# Nanobody design against a VRR-NUC domain protein

The target was a VRR-NUC domain-containing protein from Bacteroidota. Its binding site spanned two helices rich in charged residues, a short strand and neighbouring loops. None of these nanobodies was made or assayed, so all structures and binding effects are predictions.

Target sequence: MKSLEGKLQTECFKWFRYAYPKYKKLFYAIPNGGSRNKIEAKNLKLQGVVPGVSDTCLAVPRNGYHGLYIEFKYGKNDLSDDQEEFLDEVKKQGYATAVVWTFDEFEKVITEYLK

Starting nanobody: EVQLLESGGGLVQAGDSLRLSCAASGRTSSAQGMGWFRQAPGKEREFVAAISLIFGSTYYADSVKGRFTISRDNAKNTVYLQMNSLKPEDTAIYYCAASRSFYIEELSQGNAYVYWGQGTQVTVSS

The predicted pose of the binder on its target:
Amino acid sequence: MKSLEGKLQTECFKWFRYAYPKYKKLFYAIPNGGSRNKIEAKNLKLQGVVPGVSDTCLAVPRNGYHGLYIEFKYGKNDLSDDQEEFLDEVKKQGYATAVVWTFDEFEKVITEYLK
Amino acid sequence: EVQLLESGGGLVQAGDSLRLSCAASGRTSSAQGMGWFRQAPGKEREFVAAISLIFGSTYYADSVKGRFTISRDNAKNTVYLQMNSLKPEDTAIYYCAASRSFYIEELSQGNAYVYWGQGTQVTVSS
């Protein structure tokens, strides 16, 4: 199963690992999706899964920020209510955030953040 | 849905300074660039200044470079336009606008903006 957002995310990770190999362990996916099984969904929530957490995090402080959260979107898709709330909360905590719809946008965000 | 509210307009004399504010509310996380435009009576709306909310980079129309400064306070979802050395030619309704783009090159173009404020009047007398 490969959504258009998932394909974009895969392309971006491939590029990131090539362009910034020293940070490859510090840029990681946060898998929020899971089984649609009611028991598994409940267990994941009890284990600390939070709806709306962004797709990825770069755990490198820069420019006064503690790190960078990036949400991937494709086409005309936009943030869900949970995603909007999460990004607003982490901004209040001193994290940079970005929403990207294309590889070029992702590349720009990363290269500018890591300057 | 992003709502934009401009404030800080008024009547001033040439040479004075004025600071405009634009407060964004609603679903603001995908608003990644903001700009100021202005429209004088009988003229088309023109670009004034833009800022990438992600990077803080800025871009100015030639007519305001060195006199106007755009800045941001991301924690307050607010963008400011500091207008110094005002001239009668700066008289206009000033509009705040928001875009999902953070490319400063695109933010000089009005068609990059989806959300617009109602505007605030700035009048500069000689």

Numbering is sequential along each chain, without an antibody scheme. Each mutant was built on, and compared with, the working design, the best one at that point.

## CDR3 and the E105 helix

F102I/V114T raised predicted affinity and became the working design. In CDR3, F102 had rested against target V100, E105, K108 and V109; the smaller isoleucine kept only E105 and K108. Position 114 had no lasting contact either way. The contacts did not explain the gain, and neither edit was tested alone.

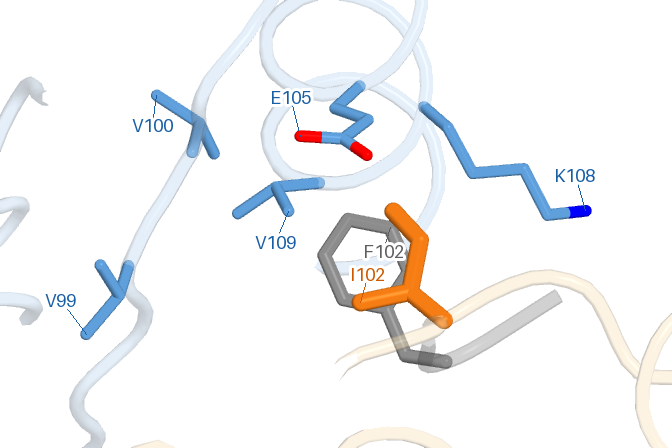
F102I near target E105, K108 and V109, with old side chains gray, new ones orange and target residues blue. Only one of the repeated predictions is pictured each time, with dashes for its possible hydrogen bonds; the discussion ignores those that don't recur across predictions.

## CDR1, the E84 helix and the strand

Predicted affinity was lower for G26V/S30H. Valine lost glycine's slight contact with target E84. H30 hydrogen-bonded to target D78, but binder S29 moved from target L87 toward L79 and V99, suggesting that larger side chains displaced CDR1.

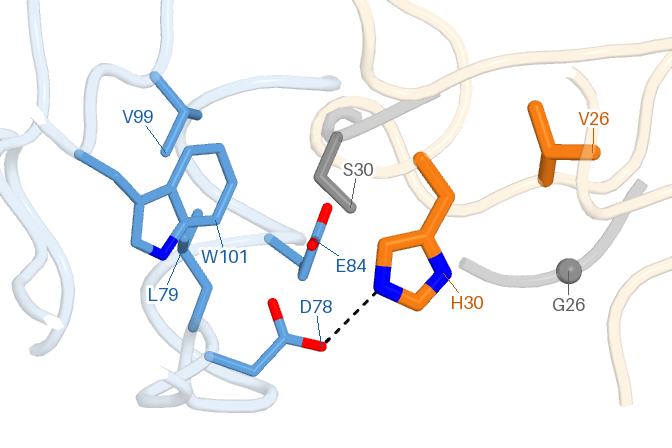
S30H and G26V with target D78, L79 and E84.

Q32L/F55Q also lowered predicted affinity. Leucine could not keep Q32's hydrogen bond to the target V99 backbone and met V109 instead. In CDR2, F55 had covered target K108, V109 and E112, whereas polar glutamine reached only E112. The binder shifted, and its T28 and S29 lost their hydrogen bonds to E84.

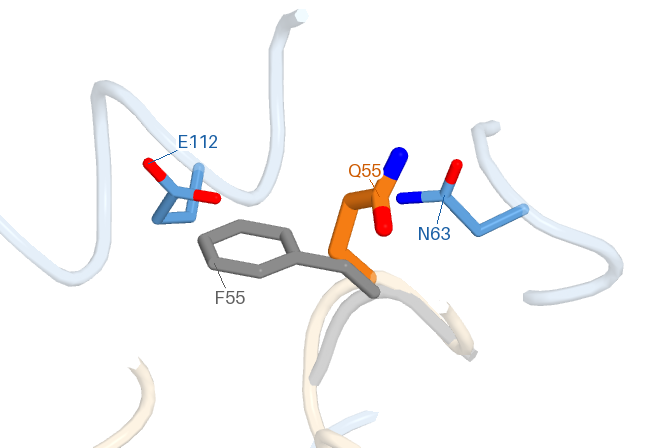
F55Q with target N63 and E112, the old binder laid onto the new pose.

With R27H/S29Y, predicted affinity was much lower. R27 had formed a salt bridge with target D81 and hydrogen bonds to the L79 and S80 backbone; the shorter histidine reached only E84. Tyrosine spread along target L87, D88 and K91 but gave up serine's hydrogen bonds to E84. The added surface apparently could not replace these polar anchors.

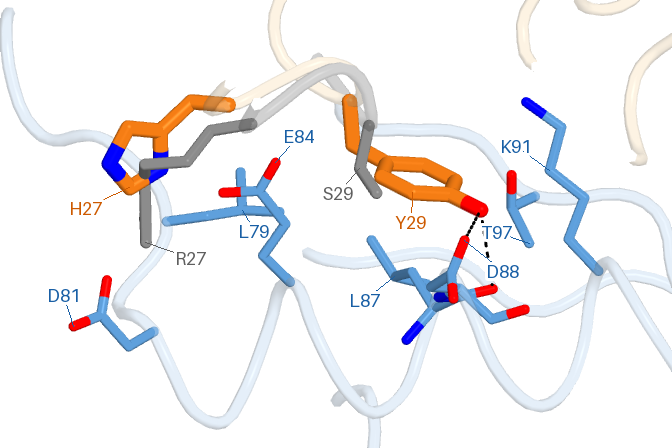
S29Y and R27H with target D81, E84, L87 and K91.

G26F/S30P gave lower predicted affinity. F26 found no stable partner, and P30 only grazed target L79 and E84. Binder T28 and S29 lost their backbone hydrogen bonds to E84, and R27 its bond to L79. Replacing flexible glycine or adding rigid proline may have distorted the loop.

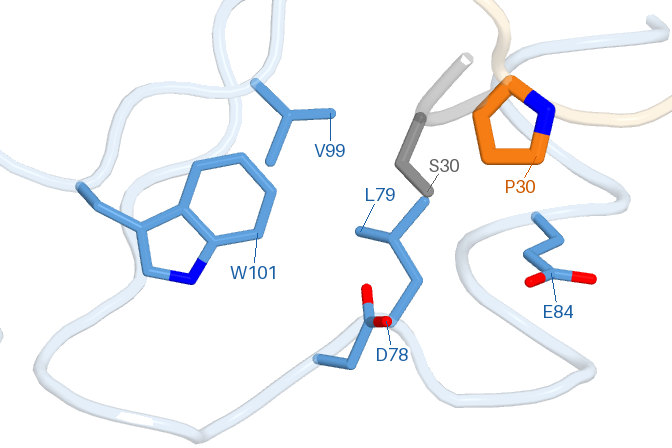
S30P with target D78, L79 and E84.

## CDR2 and the flanking loops

S57Y left predicted affinity about unchanged and was not kept. Serine in this CDR2 position had made no lasting contact, while tyrosine lay against target E112 and hydrogen-bonded to it. That new contact alone brought no evident benefit.

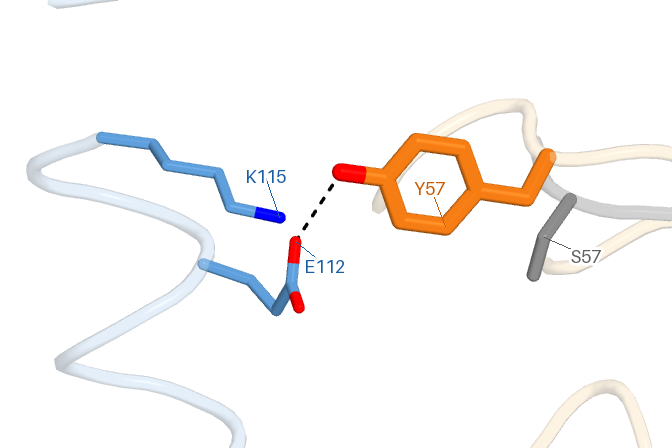
S57Y with target E112 and K115.

Predicted affinity fell sharply with R27Q/F55L/Y103L. Neutral Q27 reduced the salt bridge with target D81 to a hydrogen bond and lost the backbone bonds. L55 retained phenylalanine's partners. In CDR3, L103 lost tyrosine's contact and hydrogen bond with target E105, and binder I102 left K108. Losses on both helices probably contributed.

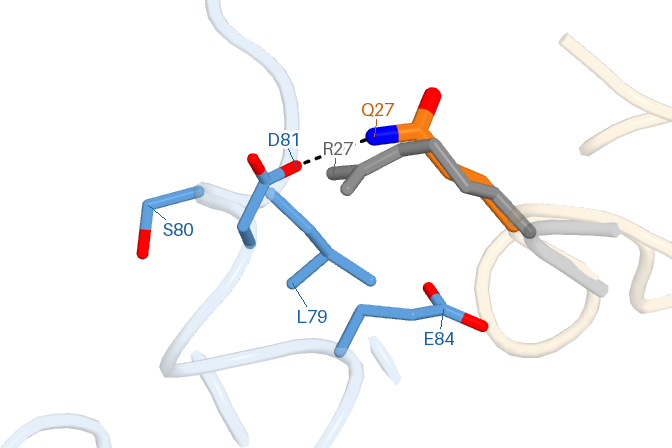
R27Q with target L79, S80 and D81.

T28P/S57Y/A112S had higher predicted affinity and became the working design. Proline, lacking an amide hydrogen, traded T28's backbone bond to target E84 for close packing. Y57 again bonded to target E112, while binder position 112 in CDR3 stayed off the interface. Binder S29, I54 and N77 gained hydrogen bonds to target K91, Y65 and D88 respectively, though Y103 lost its bond to E105. Since S57Y alone was neutral, the gain probably required another edit, perhaps proline stiffening CDR1.

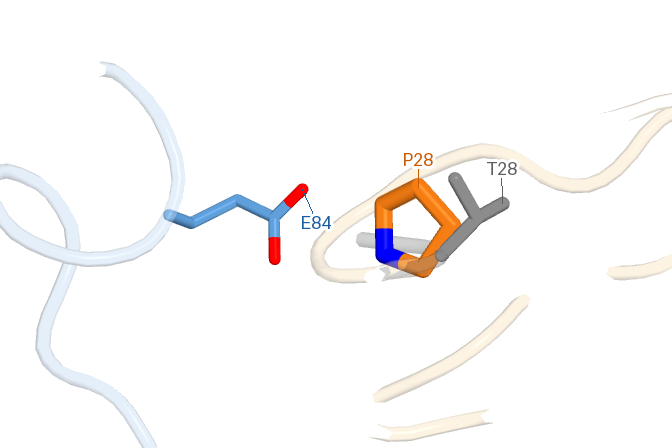
T28P beside target E84.

For G26Q/F55M/Y103R, predicted affinity was far lower. No reliable complex emerged, so the new contacts were unknown. Besides replacing the CDR1 glycine, the edits removed aromatic rings from target V109 and E112 (F55) and from E105 and K108 (Y103), which may have left that helix poorly covered.

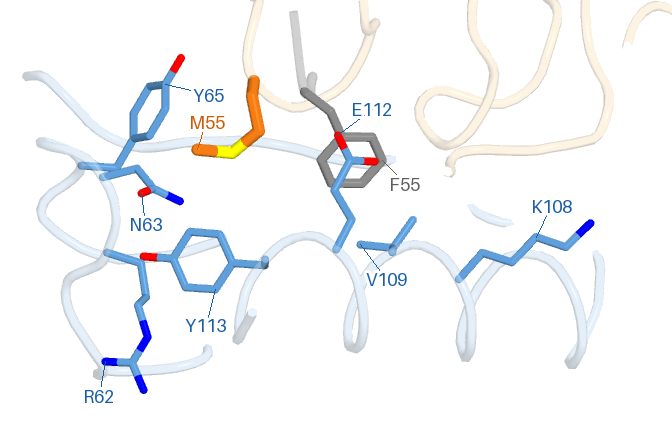
F55M with target K108, V109, E112 and Y113.

## The acidic patch and the strand beside it

P28R/S30Q produced a large drop in predicted affinity. R28 formed salt bridges with target E84 and D88, and Q30 hydrogen-bonded to D78. However, binder S29 lost its side-chain bond to E84 and moved from L87 toward L79 and V99, much as with H30. Matching charges apparently did not compensate for a displaced loop.

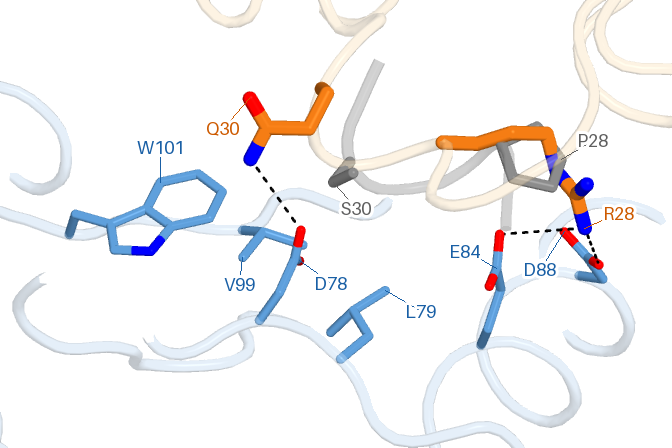
P28R and S30Q with target D78, E84 and D88.

Predicted affinity was much lower for I54Y/Y103K, which could not be placed reliably. I54 in CDR2 had sat against target A98, with its backbone bonded to Y65. Tyrosine may have been too bulky there, or lysine a poor substitute for the ring beside target K108.

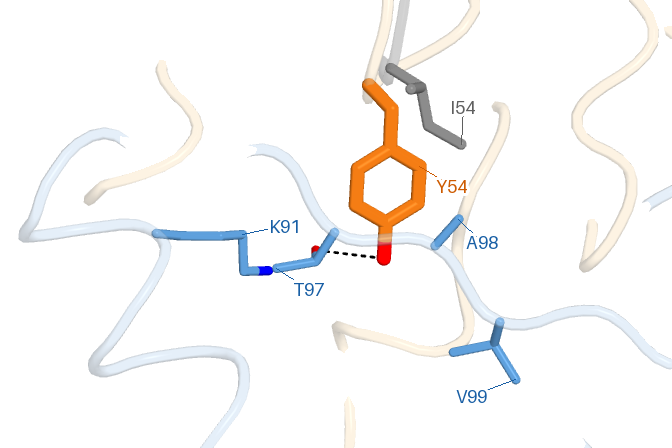
I54Y with target K91, T97, A98 and V99.

S30E/I54T/Y57F likewise lowered predicted affinity greatly, leaving the binding position uncertain. The edits put a negative charge where serine had approached target D78 and E84, reduced the nonpolar surface available to A98, and removed the hydroxyl suited to bonding with E112. Their effects could not be separated.

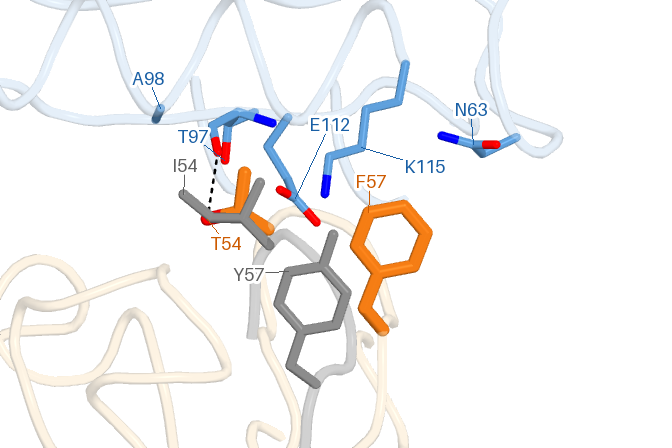
I54T and Y57F with target T97, A98 and E112.

With Q32V/R100L, predicted affinity dropped steeply and the modelled placement was unreliable. Valine lacked the amide with which Q32 had bonded to the target V99 backbone. Leucine lacked the reach and charge of R100 in CDR3, which had lain against target W101, possibly in a cation–π interaction.

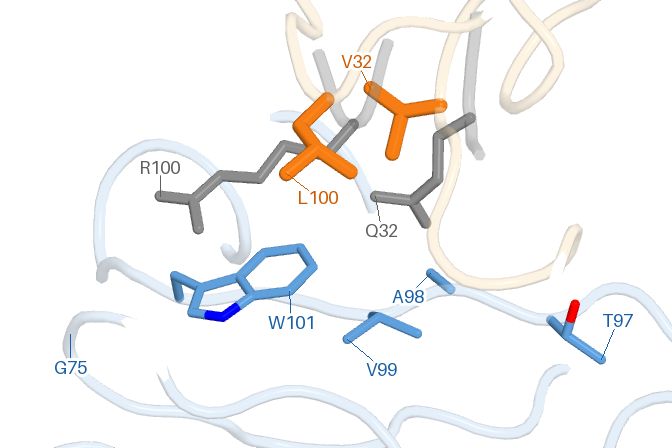
R100L and Q32V with target V99 and W101, the mutant laid onto the earlier design's pose.

Y57S/R100K/Y103S had far lower predicted affinity. K100 stayed against target W101 and added a salt bridge to D78. S57 lost target E112, while S103 left E105 and only brushed K108. Earlier working designs had tolerated S57, so suspicion fell mainly on the CDR3 edits, especially the lost ring at 103.

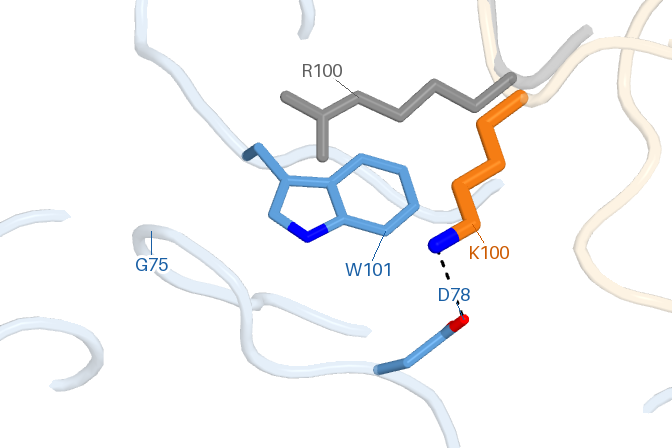
R100K with target G75, D78 and W101.

## CDR1 and CDR3 across the site

Lower predicted affinity followed P28K/S29T/Q32S. K28 formed salt bridges with target E84 and D88, and T29 kept serine's hydrogen bonds to E84 but not K91. S32 no longer reached target V99, and the bond to target Y65 passed from binder I54 to L53. Losing proline or the link to the strand may have outweighed the salt bridges.

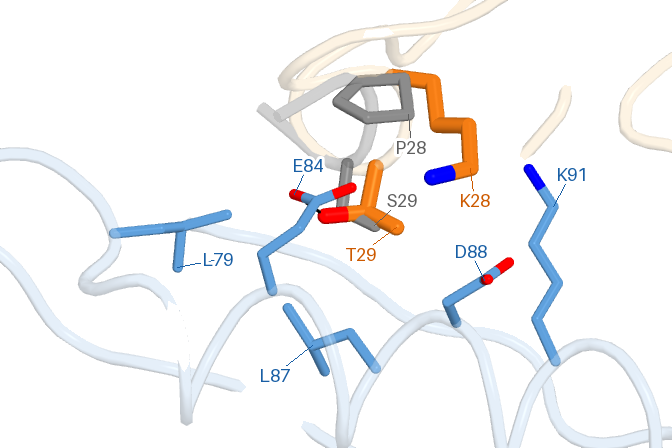
S29T and P28K with target E84, L87, D88 and K91.

P28I/R100Y/I102M reduced predicted affinity greatly and yielded no dependable complex. It replaced the proline beside target E84, the cation against W101 and the branched side chain against E105 and K108. The responsible edit could not be identified.

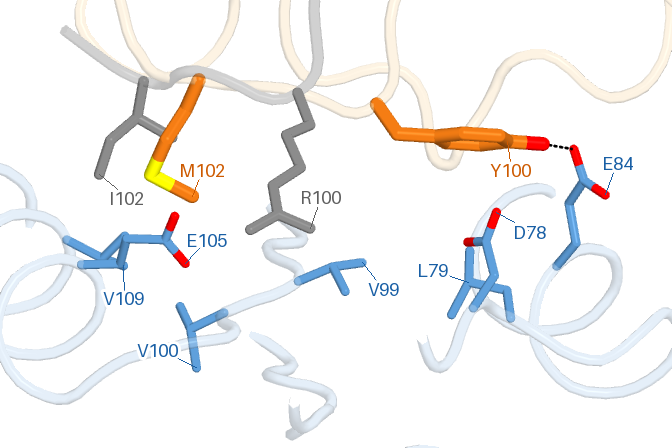
I102M and R100Y with target V99, V100, E105 and V109.

A31L gave higher predicted affinity and was kept. Neither residue at this CDR1 position made lasting contact with the target. Binder S29 lost its bond to target K91 but settled against E84, adding a hydrogen bond to its backbone, and F55 reached target Y113. Leucine therefore probably acted indirectly, perhaps by supporting the loop.

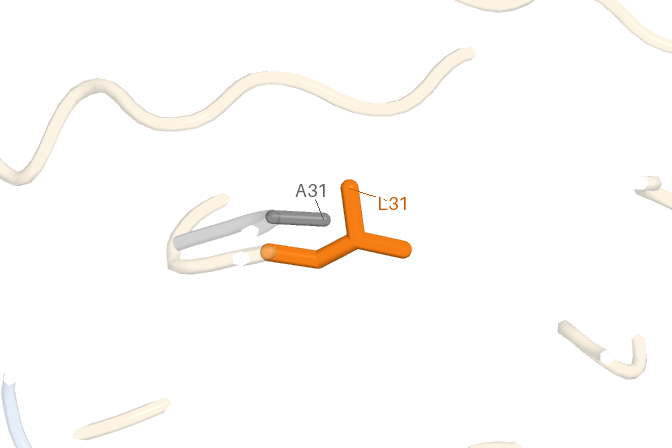
A31L, with no target residue close enough to be drawn.

## The whole interface

The best design carried T28P/A31L/S57Y/F102I/A112S/V114T. Its predicted affinity was far higher than the starting nanobody's, and its interface was modelled with confidence. Framework residues also took part, with R72 and N74 bonding to target Y65, and N77 to D88 and K91.

Final nanobody: EVQLLESGGGLVQAGDSLRLSCAASGRPSSLQGMGWFRQAPGKEREFVAAISLIFGYTYYADSVKGRFTISRDNAKNTVYLQMNSLKPEDTAIYYCAASRSIYIEELSQGNSYTYWGQGTQVTVSS

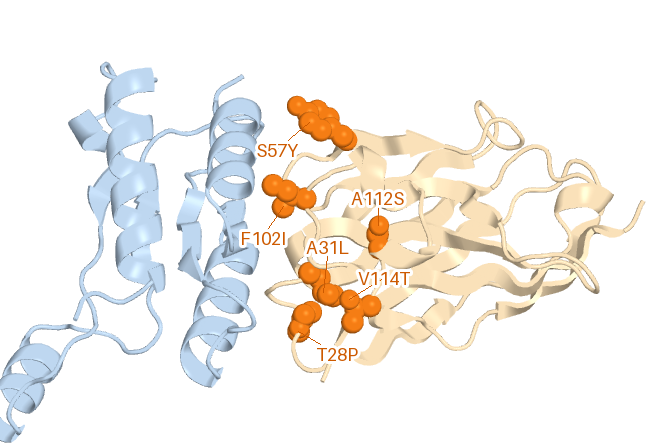
The final complex, with the target pale blue, the binder pale orange and side chains changed from the start as orange spheres.

Most edits came in groups, so preferences at individual positions remained inferences. Along the E84 helix, the predictions favored a well-shaped CDR1: arginine at 27 for target D81 and the L79 backbone, a small hydroxyl residue at 29 for E84, proline at 28 and leucine at 31. Near the strand they favored Q32 for the target V99 backbone, I54 for A98 and R100 for W101. On the other helix they favored aromatic rings at binder 55 and 103, with isoleucine at 102, covering target E105, K108, V109, E112 and Y113.

The predictions argued against enlarging binder G26 or S30, removing those rings, shortening R27 or Q32, and adding salt bridges at the expense of existing CDR1 contacts.